User: Which surface of acetamidase does this minibinder cover?

Target: MHRIHKEHIIYAMSPENNPCIEVEIGSRLVFETYDCFENQIDSEDVVFQELDWNRINPATGPVHIKGAEPGDILVVTIEKIKIAEQGVLTTGANLGVMGDELNENTVKIVPIHNGHVSFSNELQIPINPMIGVIGTAPKEESISCGTPHDHGGNMDCKEIKEGTTLLLPVNVPGALLALGDLHAAMGDGEIGVSGVEVAGEVTVTVQTIKGKKWPLPLAIQKEKIMTIASEKLLDDAANRAVRNMVTFLHEELEVSKADATLLLSAAGNLKICQVVDPLKTARMELGREYVEKLGFSLNEFHIK

Starting binder: SRLLEIDKEIQGLKFDAARMNRELRASPDGKGLIHLPLVDADPDADRDELGRRAYAEMTQELEDTEARIAALEAERDQ

In silico complex, binder last:
Amino acid sequence: MHRIHKEHIIYAMSPENNPCIEVEIGSRLVFETYDCFENQIDSEDVVFQELDWNRINPATGPVHIKGAEPGDILVVTIEKIKIAEQGVLTTGANLGVMGDELNENTVKIVPIHNGHVSFSNELQIPINPMIGVIGTAPKEESISCGTPHDHGGNMDCKEIKEGTTLLLPVNVPGALLALGDLHAAMGDGEIGVSGVEVAGEVTVTVQTIKGKKWPLPLAIQKEKIMTIASEKLLDDAANRAVRNMVTFLHEELEVSKADATLLLSAAGNLKICQVVDPLKTARMELGREYVEKLGFSLNEFHIK
Amino acid sequence: SRLLEIDKEIQGLKFDAARMNRELRASPDGKGLIHLPLVDADPDADRDELGRRAYAEMTQELEDTEARIAALEAERDQ
């Protein structure tokens, strides 16, 4: 088991990043993470405008995975997410969906205990810990950790959580896996600009799949499979998430595009991950039983 | 009031400027700033040139934003 300390910080996912560690395929990794403000907000007295805005969206890593080659699929099994006992919610003027109607920044420090976020004396929100930023190095681009794309990045997809297997492209030798931006809870859309931002640590196991050209990112849980897409416009992200799922069903499971479309129209769920980052992220979900009945053999790909 | 609206606008512009600074720093060749819709993707496009253009456009947007902040601060201080 390899521990990646939170001091190994990147702010962009890039083919030119120097890895902090090399590991073998099959390794178990524990990533320590700052929150997305690099822990700068520790009380409601912090002056939001006086933060060091160069230290936003730190990710921990990157990790070089020996034997991961360009064209491979990196299989990331998310085994455990531990979160701190205090989180941060923020919104304000020009932040999030309501930024044009908000006049001041609001910072809310929320305790987390007994499996709940204490939003107020009256409102307790069940935790659903997730990873906001997770990705591999792009092939030839350097992309801010605040921006999602096909490499993953800042997808803010609440389904990327304990029990999820996330499939990411290997674009460069060793993949260069990095992650951060944990949330104790987040609603689809991330509409205020933040989830409940927390520091913590993530335990993953890494594997590769060779010889498959599935649309990525792809996430698989006990109950469902999801394609994830990020585009400048939400409508384009939504359409690409659907097209990617149709492509997967058609090419891997030999379902006609028409039948795949009908199946998704009848039984799928098209959902928004977030609408507040430079690219918007959507996901297309389908019950896992459907792909299993169509012959998808999860065990042969290291997917539980 | 006009003063409250000025303060709100300045703060929002400062957040935009900070975001643009982080994005420019993250992608010096601008390739990480190319955000083309899937249907408009051109496999023959010169990505080096698209990157340089994206970087120049965001640099100009940042300069315009900073100029707007300065103008609003001057108005507020009168």

Model: It covers a surface made mostly of loops. The binder's first helix crosses a hydrophobic patch of target F48, W53 and L95, bordered by polar Q49, N54 and N105. The binder's loop and second helix reach the target's stretch from E140 to S142. All structures and outcomes here are computed, not measured.

User: Each trial edits the best binder so far, the incumbent. What comes of G to R at position 12, F to Q at 15, E to W at 23 and L to K at 36?

Model: Predicted binding is greatly reduced, and the variant cannot be placed reliably. Binder F15 rests against target F48, W53, L95 and N105, so a polar replacement plausibly removes a hydrophobic anchor, though any of the four edits could contribute.

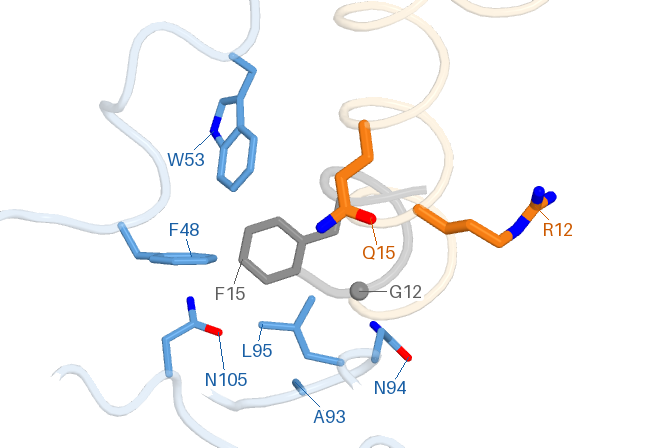
F to Q at position 15 and G to R at 12, with old side chains gray, new ones orange, and target F48, W53, A93, N94, L95 and N105 blue. Only one of the repeated predictions is pictured each time, with dashes for its possible hydrogen bonds; some don't hold up in repeat predictions, and the text doesn't count them.

User: What about Q to N at position 11, R to Q at 19, V to P at 39 and E to M at 57?

Model: This design is predicted to bind better and becomes the incumbent. In the first helix, the shorter N11 keeps the hydrogen bond to target Q49 and adds bonds to N105 and the A93 backbone. Binder loop residue P39 newly meets target K232. Position 19 still only grazes target P278, and 57, in the second helix, stays off the interface. N11 and P39 are plausible contributors, but neither is isolated.

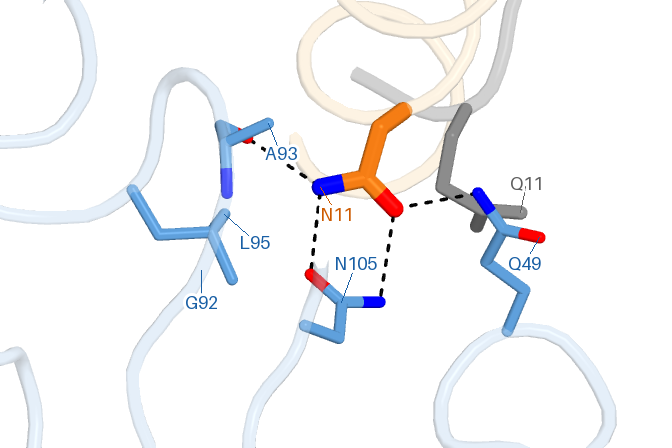
Q to N at position 11, beside target Q49, A93 and N105.

User: And S to G at position 27?

Model: It underperforms badly in silico. Binder S27, in the loop, hydrogen-bonds to the backbone of target S142, whereas glycine only brushes that residue. Binder L4 and K8 also lose their packing against target N103. The serine probably secures a loop that glycine leaves too flexible.

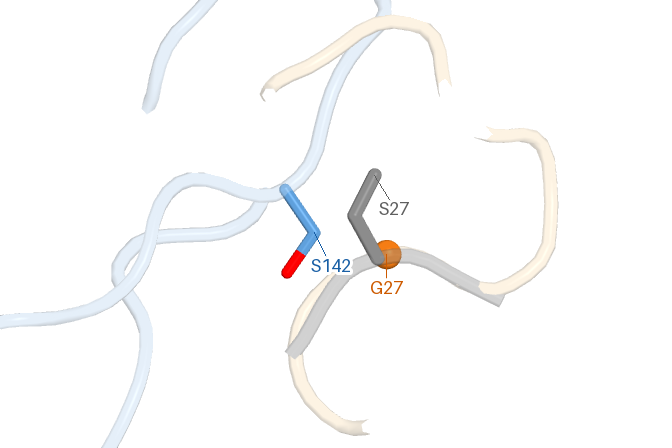
S to G at position 27, beside target S142.

User: How about L to F at position 4, N to D at 11, F to M at 15 and A to L at 26?

Model: The variant is predicted to bind far worse. Along the first helix, D11 loses the asparagine's hydrogen bonds, and M15 touches target F48, Q49 and L95 but leaves W53. Binder F4 still meets target N103, and binder L26 adds contact with target Y11 and A12. The losses apparently outweigh that extra packing.

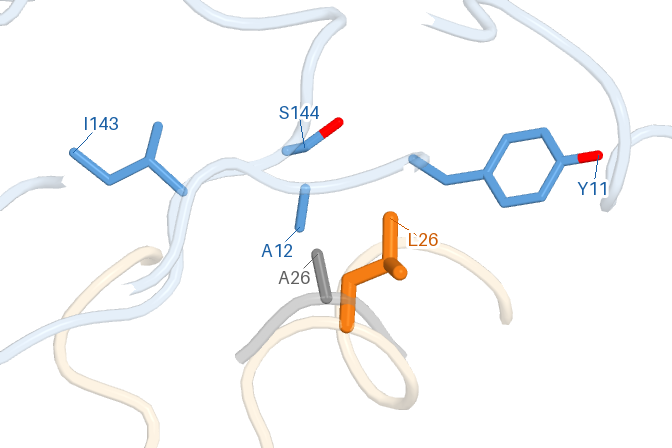
A to L at position 26, among target Y11, A12, I143 and S144.

User: What does K to E at position 14 do?

Model: Predicted binding is improved, and the edit is carried forward. The lysine, in the first helix, has no lasting target contact, and glutamate only skims target Q49. Elsewhere, binder R22 regains a hydrogen bond to the target's W53 backbone, and binder H35 regains contact with target L279. The charge reversal may help, but direct contacts do not explain the gain.

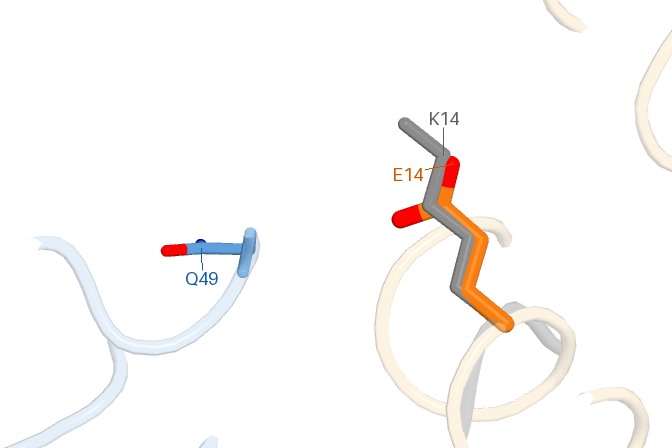
K to E at position 14, near target Q49.

User: What about L to G at position 4 with G to V at 32?

Model: The pair underperforms severely in silico, with no dependable placement. In the incumbent, L4 leans on target N103, and loop residue G32 lies near target E141, S142 and I143. Glycine may weaken the helix, or valine may crowd the loop.

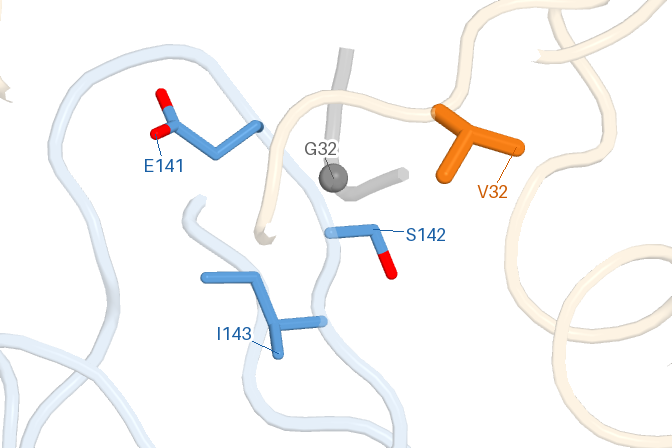
G to V at position 32, overlaid on the incumbent's pose beside target E141, S142 and I143.

User: And K to R at position 8, N to Q at 11, G to A at 12 and E to M at 66?

Model: Predicted binding is sharply reduced. Binder K8, in the first helix, contacts target A93, N94, D100 and N103, while R8 retains only N103. Binder Q11 rests on target Q49 without the bonds to A93 and N105. Binder A12 gains a backbone hydrogen bond to target N94, apparently too little to compensate, and position 66 stays clear of the target.

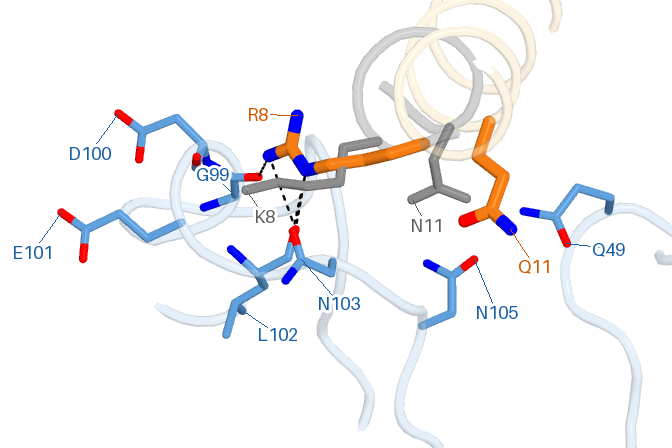
K to R at position 8 and N to Q at 11, with target Q49, D100, N103 and N105.

User: How do K to L at position 8 and R to N at 25 fare?

Model: The design is predicted to bind worse. Leucine preserves the packing against target A93 and N103, but lacks an amine to bond with the D100 backbone. Further along the helix, the shorter N25 loses the hydrogen bond to target N54. Either loss could matter.

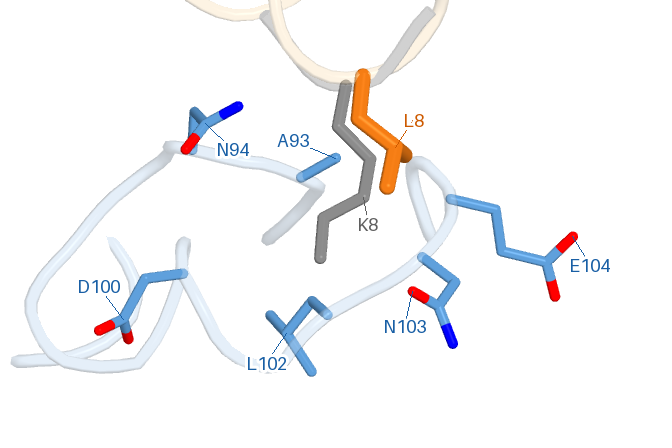
K to L at position 8, among target A93, N94, D100 and N103.

User: What about N to Q at position 11 alone?

Model: It underperforms in silico. Glutamine carries the same amide one carbon further out, and the hydrogen bonds to target N105 and the A93 backbone disappear, suggesting that reach matters here. The drop is smaller than when positions 8, 12 and 66 change too, so those edits probably add their own cost.

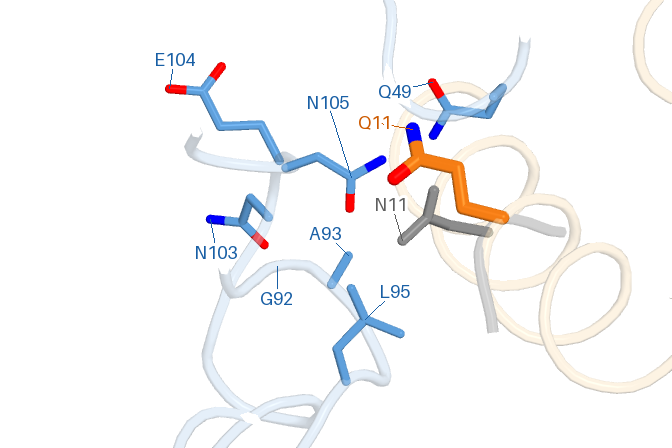
N to Q at position 11, near target Q49, A93, E104 and N105.

User: What follows from L to M at position 4, N to G at 11, E to K at 23 and K to H at 31?

Model: Predicted binding is much reduced, and no trustworthy pose emerges. Glycine cannot supply the amide bonds of binder N11, and lysine reverses the charge of binder E23, which hydrogen-bonds to target T147. Binder L4 and K31 touch target N103 and E141 in the incumbent, so every edit alters a contact and the cause stays unresolved.

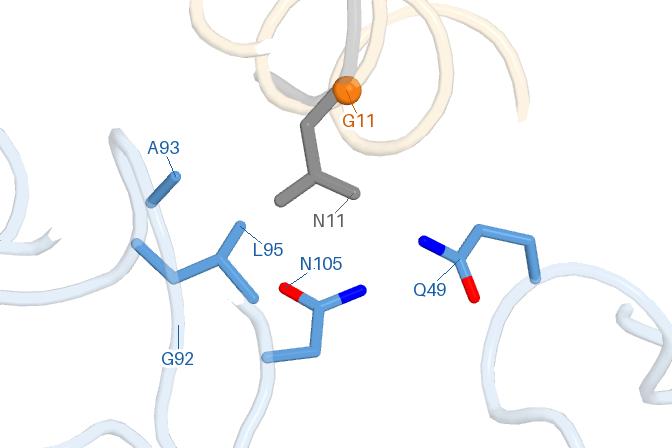
N to G at position 11, overlaid on the incumbent's pose near target Q49, A93 and N105.

User: And N to Y at position 11, R to I at 25, H to N at 35 and P to I at 39?

Model: This variant is predicted to bind much worse. The bulky Y11 lies against target Q49 and N105 without hydrogen bonds, and binder I25 cannot bond to target N54. In the binder loop, N35 still touches target H149 but loses the bond to it and the contact with L279, while I39 trades packing against target K232 for a backbone bond. The lost polar contacts are a plausible cause.

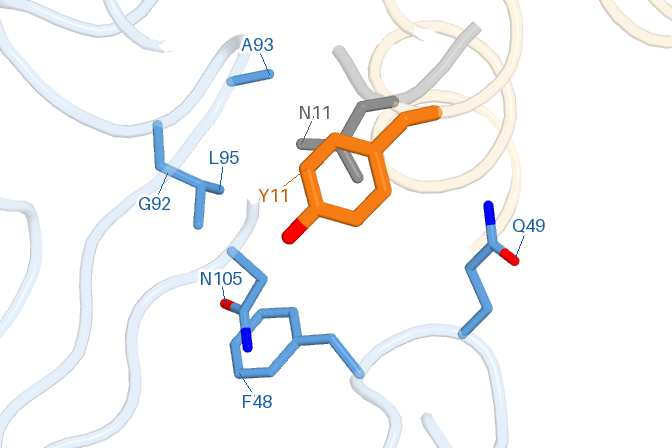
N to Y at position 11, among target F48, Q49, A93 and N105.

User: What about just L to F at position 4 and N to D at 11?

Model: Predicted binding is reduced. Binder F4 keeps the contact with target N103, but D11 loses the bonds to target A93 and N105 and merely grazes Q49. Aspartate matches asparagine in size yet lacks its hydrogen bond donor, a likely explanation, although F4 may contribute.

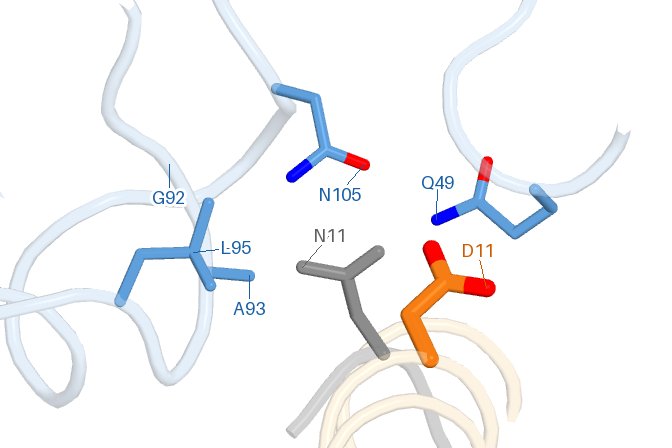
N to D at position 11, beside target Q49, A93 and N105.

User: How about E to D at position 14 and L to I at 36?

Model: The pair outperforms the incumbent in silico and replaces it. Binder D14 keeps the negative charge and the glancing contact with target Q49. In the loop, I36 matches leucine, with a backbone bond to target K232 and packing against P278 and L279. These unchanged contacts leave the gain unexplained.

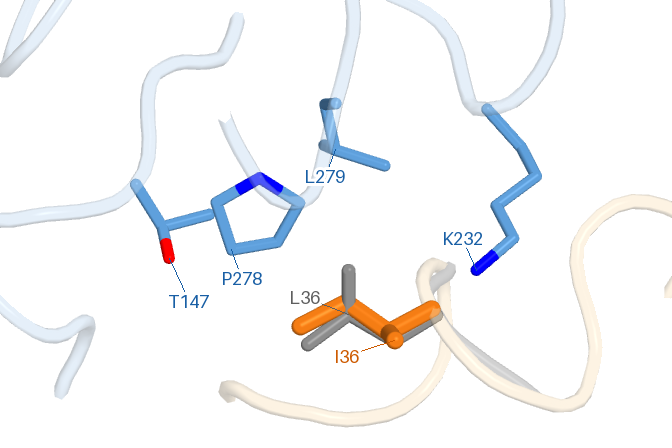
L to I at position 36, with target T147, K232, P278 and L279.

User: And R to K at position 25?

Model: Predicted binding is essentially unchanged, so the incumbent stays. Lysine keeps the positive charge but loses the hydrogen bond to target N54, while binder H35 gains one to target H149. The bond to N54 therefore seems dispensable in this setting.

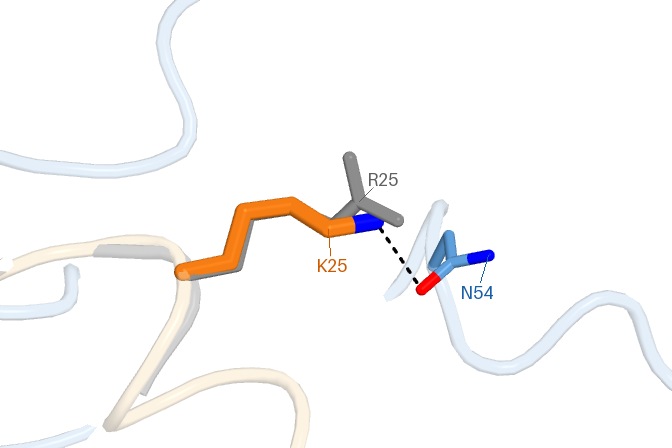
R to K at position 25, beside target N54.

User: What comes of K to R at position 8, G to A at 12, H to I at 35 and I to L at 36?

Model: The design underperforms by a wide margin in silico. Binder R8 bonds to target N103 and the backbones of G99, D100 and L102, and binder A12 engages target N94. Both loop positions keep their partners. However, binder positions 8 and 11 both lose target A93, suggesting that the new contacts come at the cost of the helix's fit there.

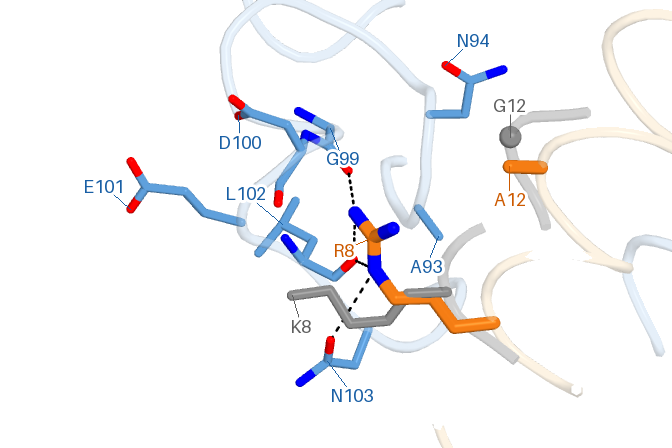
K to R at position 8 and G to A at 12, with target A93, N94, G99, D100, L102 and N103.

User: What about I to V at position 10, D to F at 14, R to E at 25 and K to P at 31?

Model: It is predicted to bind far worse, with no reliable placement. Position 10 has no stable target contact to lose, but F14 removes the acid near target Q49, E25 reverses the charge beside target N54, and P31 constrains the binder loop at target E141. Their effects cannot be separated.

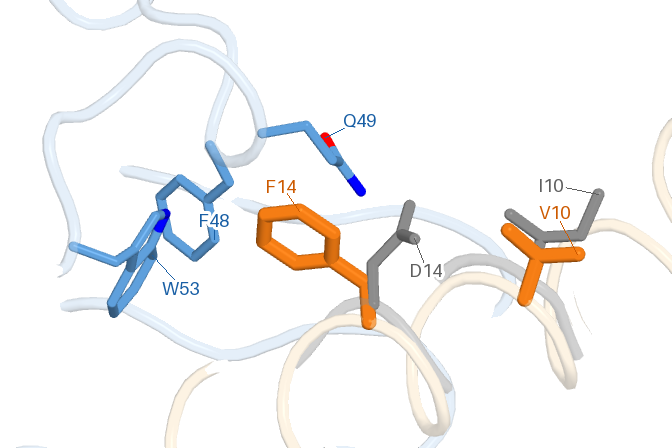
D to F at position 14 and I to V at 10, near target F48, Q49 and W53.

User: Which design is best overall, and what does this target want?

Model: The incumbent carrying N11, D14, Q19, I36, P39 and M57 is predicted to bind far better than the start, with a confidently modelled interface.

Best binder: SRLLEIDKEINGLDFDAAQMNRELRASPDGKGLIHIPLPDADPDADRDELGRRAYAMMTQELEDTEARIAALEAERDQ

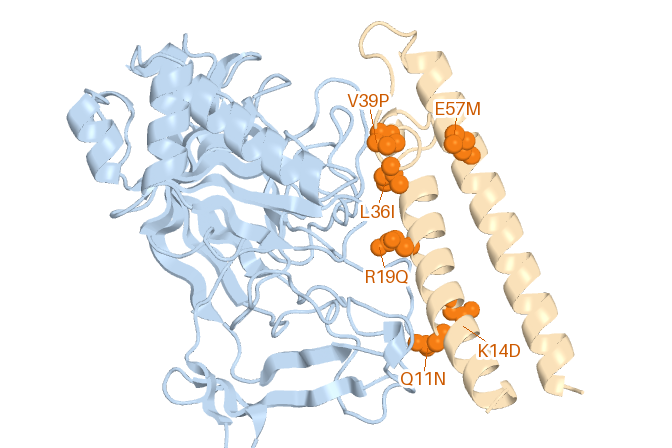
The whole final complex, with the target pale blue, the binder pale orange and side chains that differ from the start as orange spheres.

The predictions favor a first helix that combines hydrophobic packing with closely fitted hydrogen bonds. Aromatic F15 covers target F48, W53 and L95, with binder A18 and R22 also against W53. Position 11 suits a short amide that reaches target Q49, N105 and the A93 backbone. Binder L4 meets target N103, K8 spans target A93 and D100, and E23 bonds to target T147, though these three are edited only in combination. Position 14 favors an acid over lysine, while 25 accepts arginine or lysine.

In the binder loop, the predictions favor serine at 27, bonded to the target's S142 backbone. The best design also sets H35, hydrophobic I36 and P39 against the target patch of H149, K232, P278 and L279.

The clearest things to avoid are glycine at 27 and glutamine at 11. On evidence from combined edits, the predictions also disfavor aspartate, glycine or tyrosine at 11, replacing K8 or F15, and enlarging G12 or G32.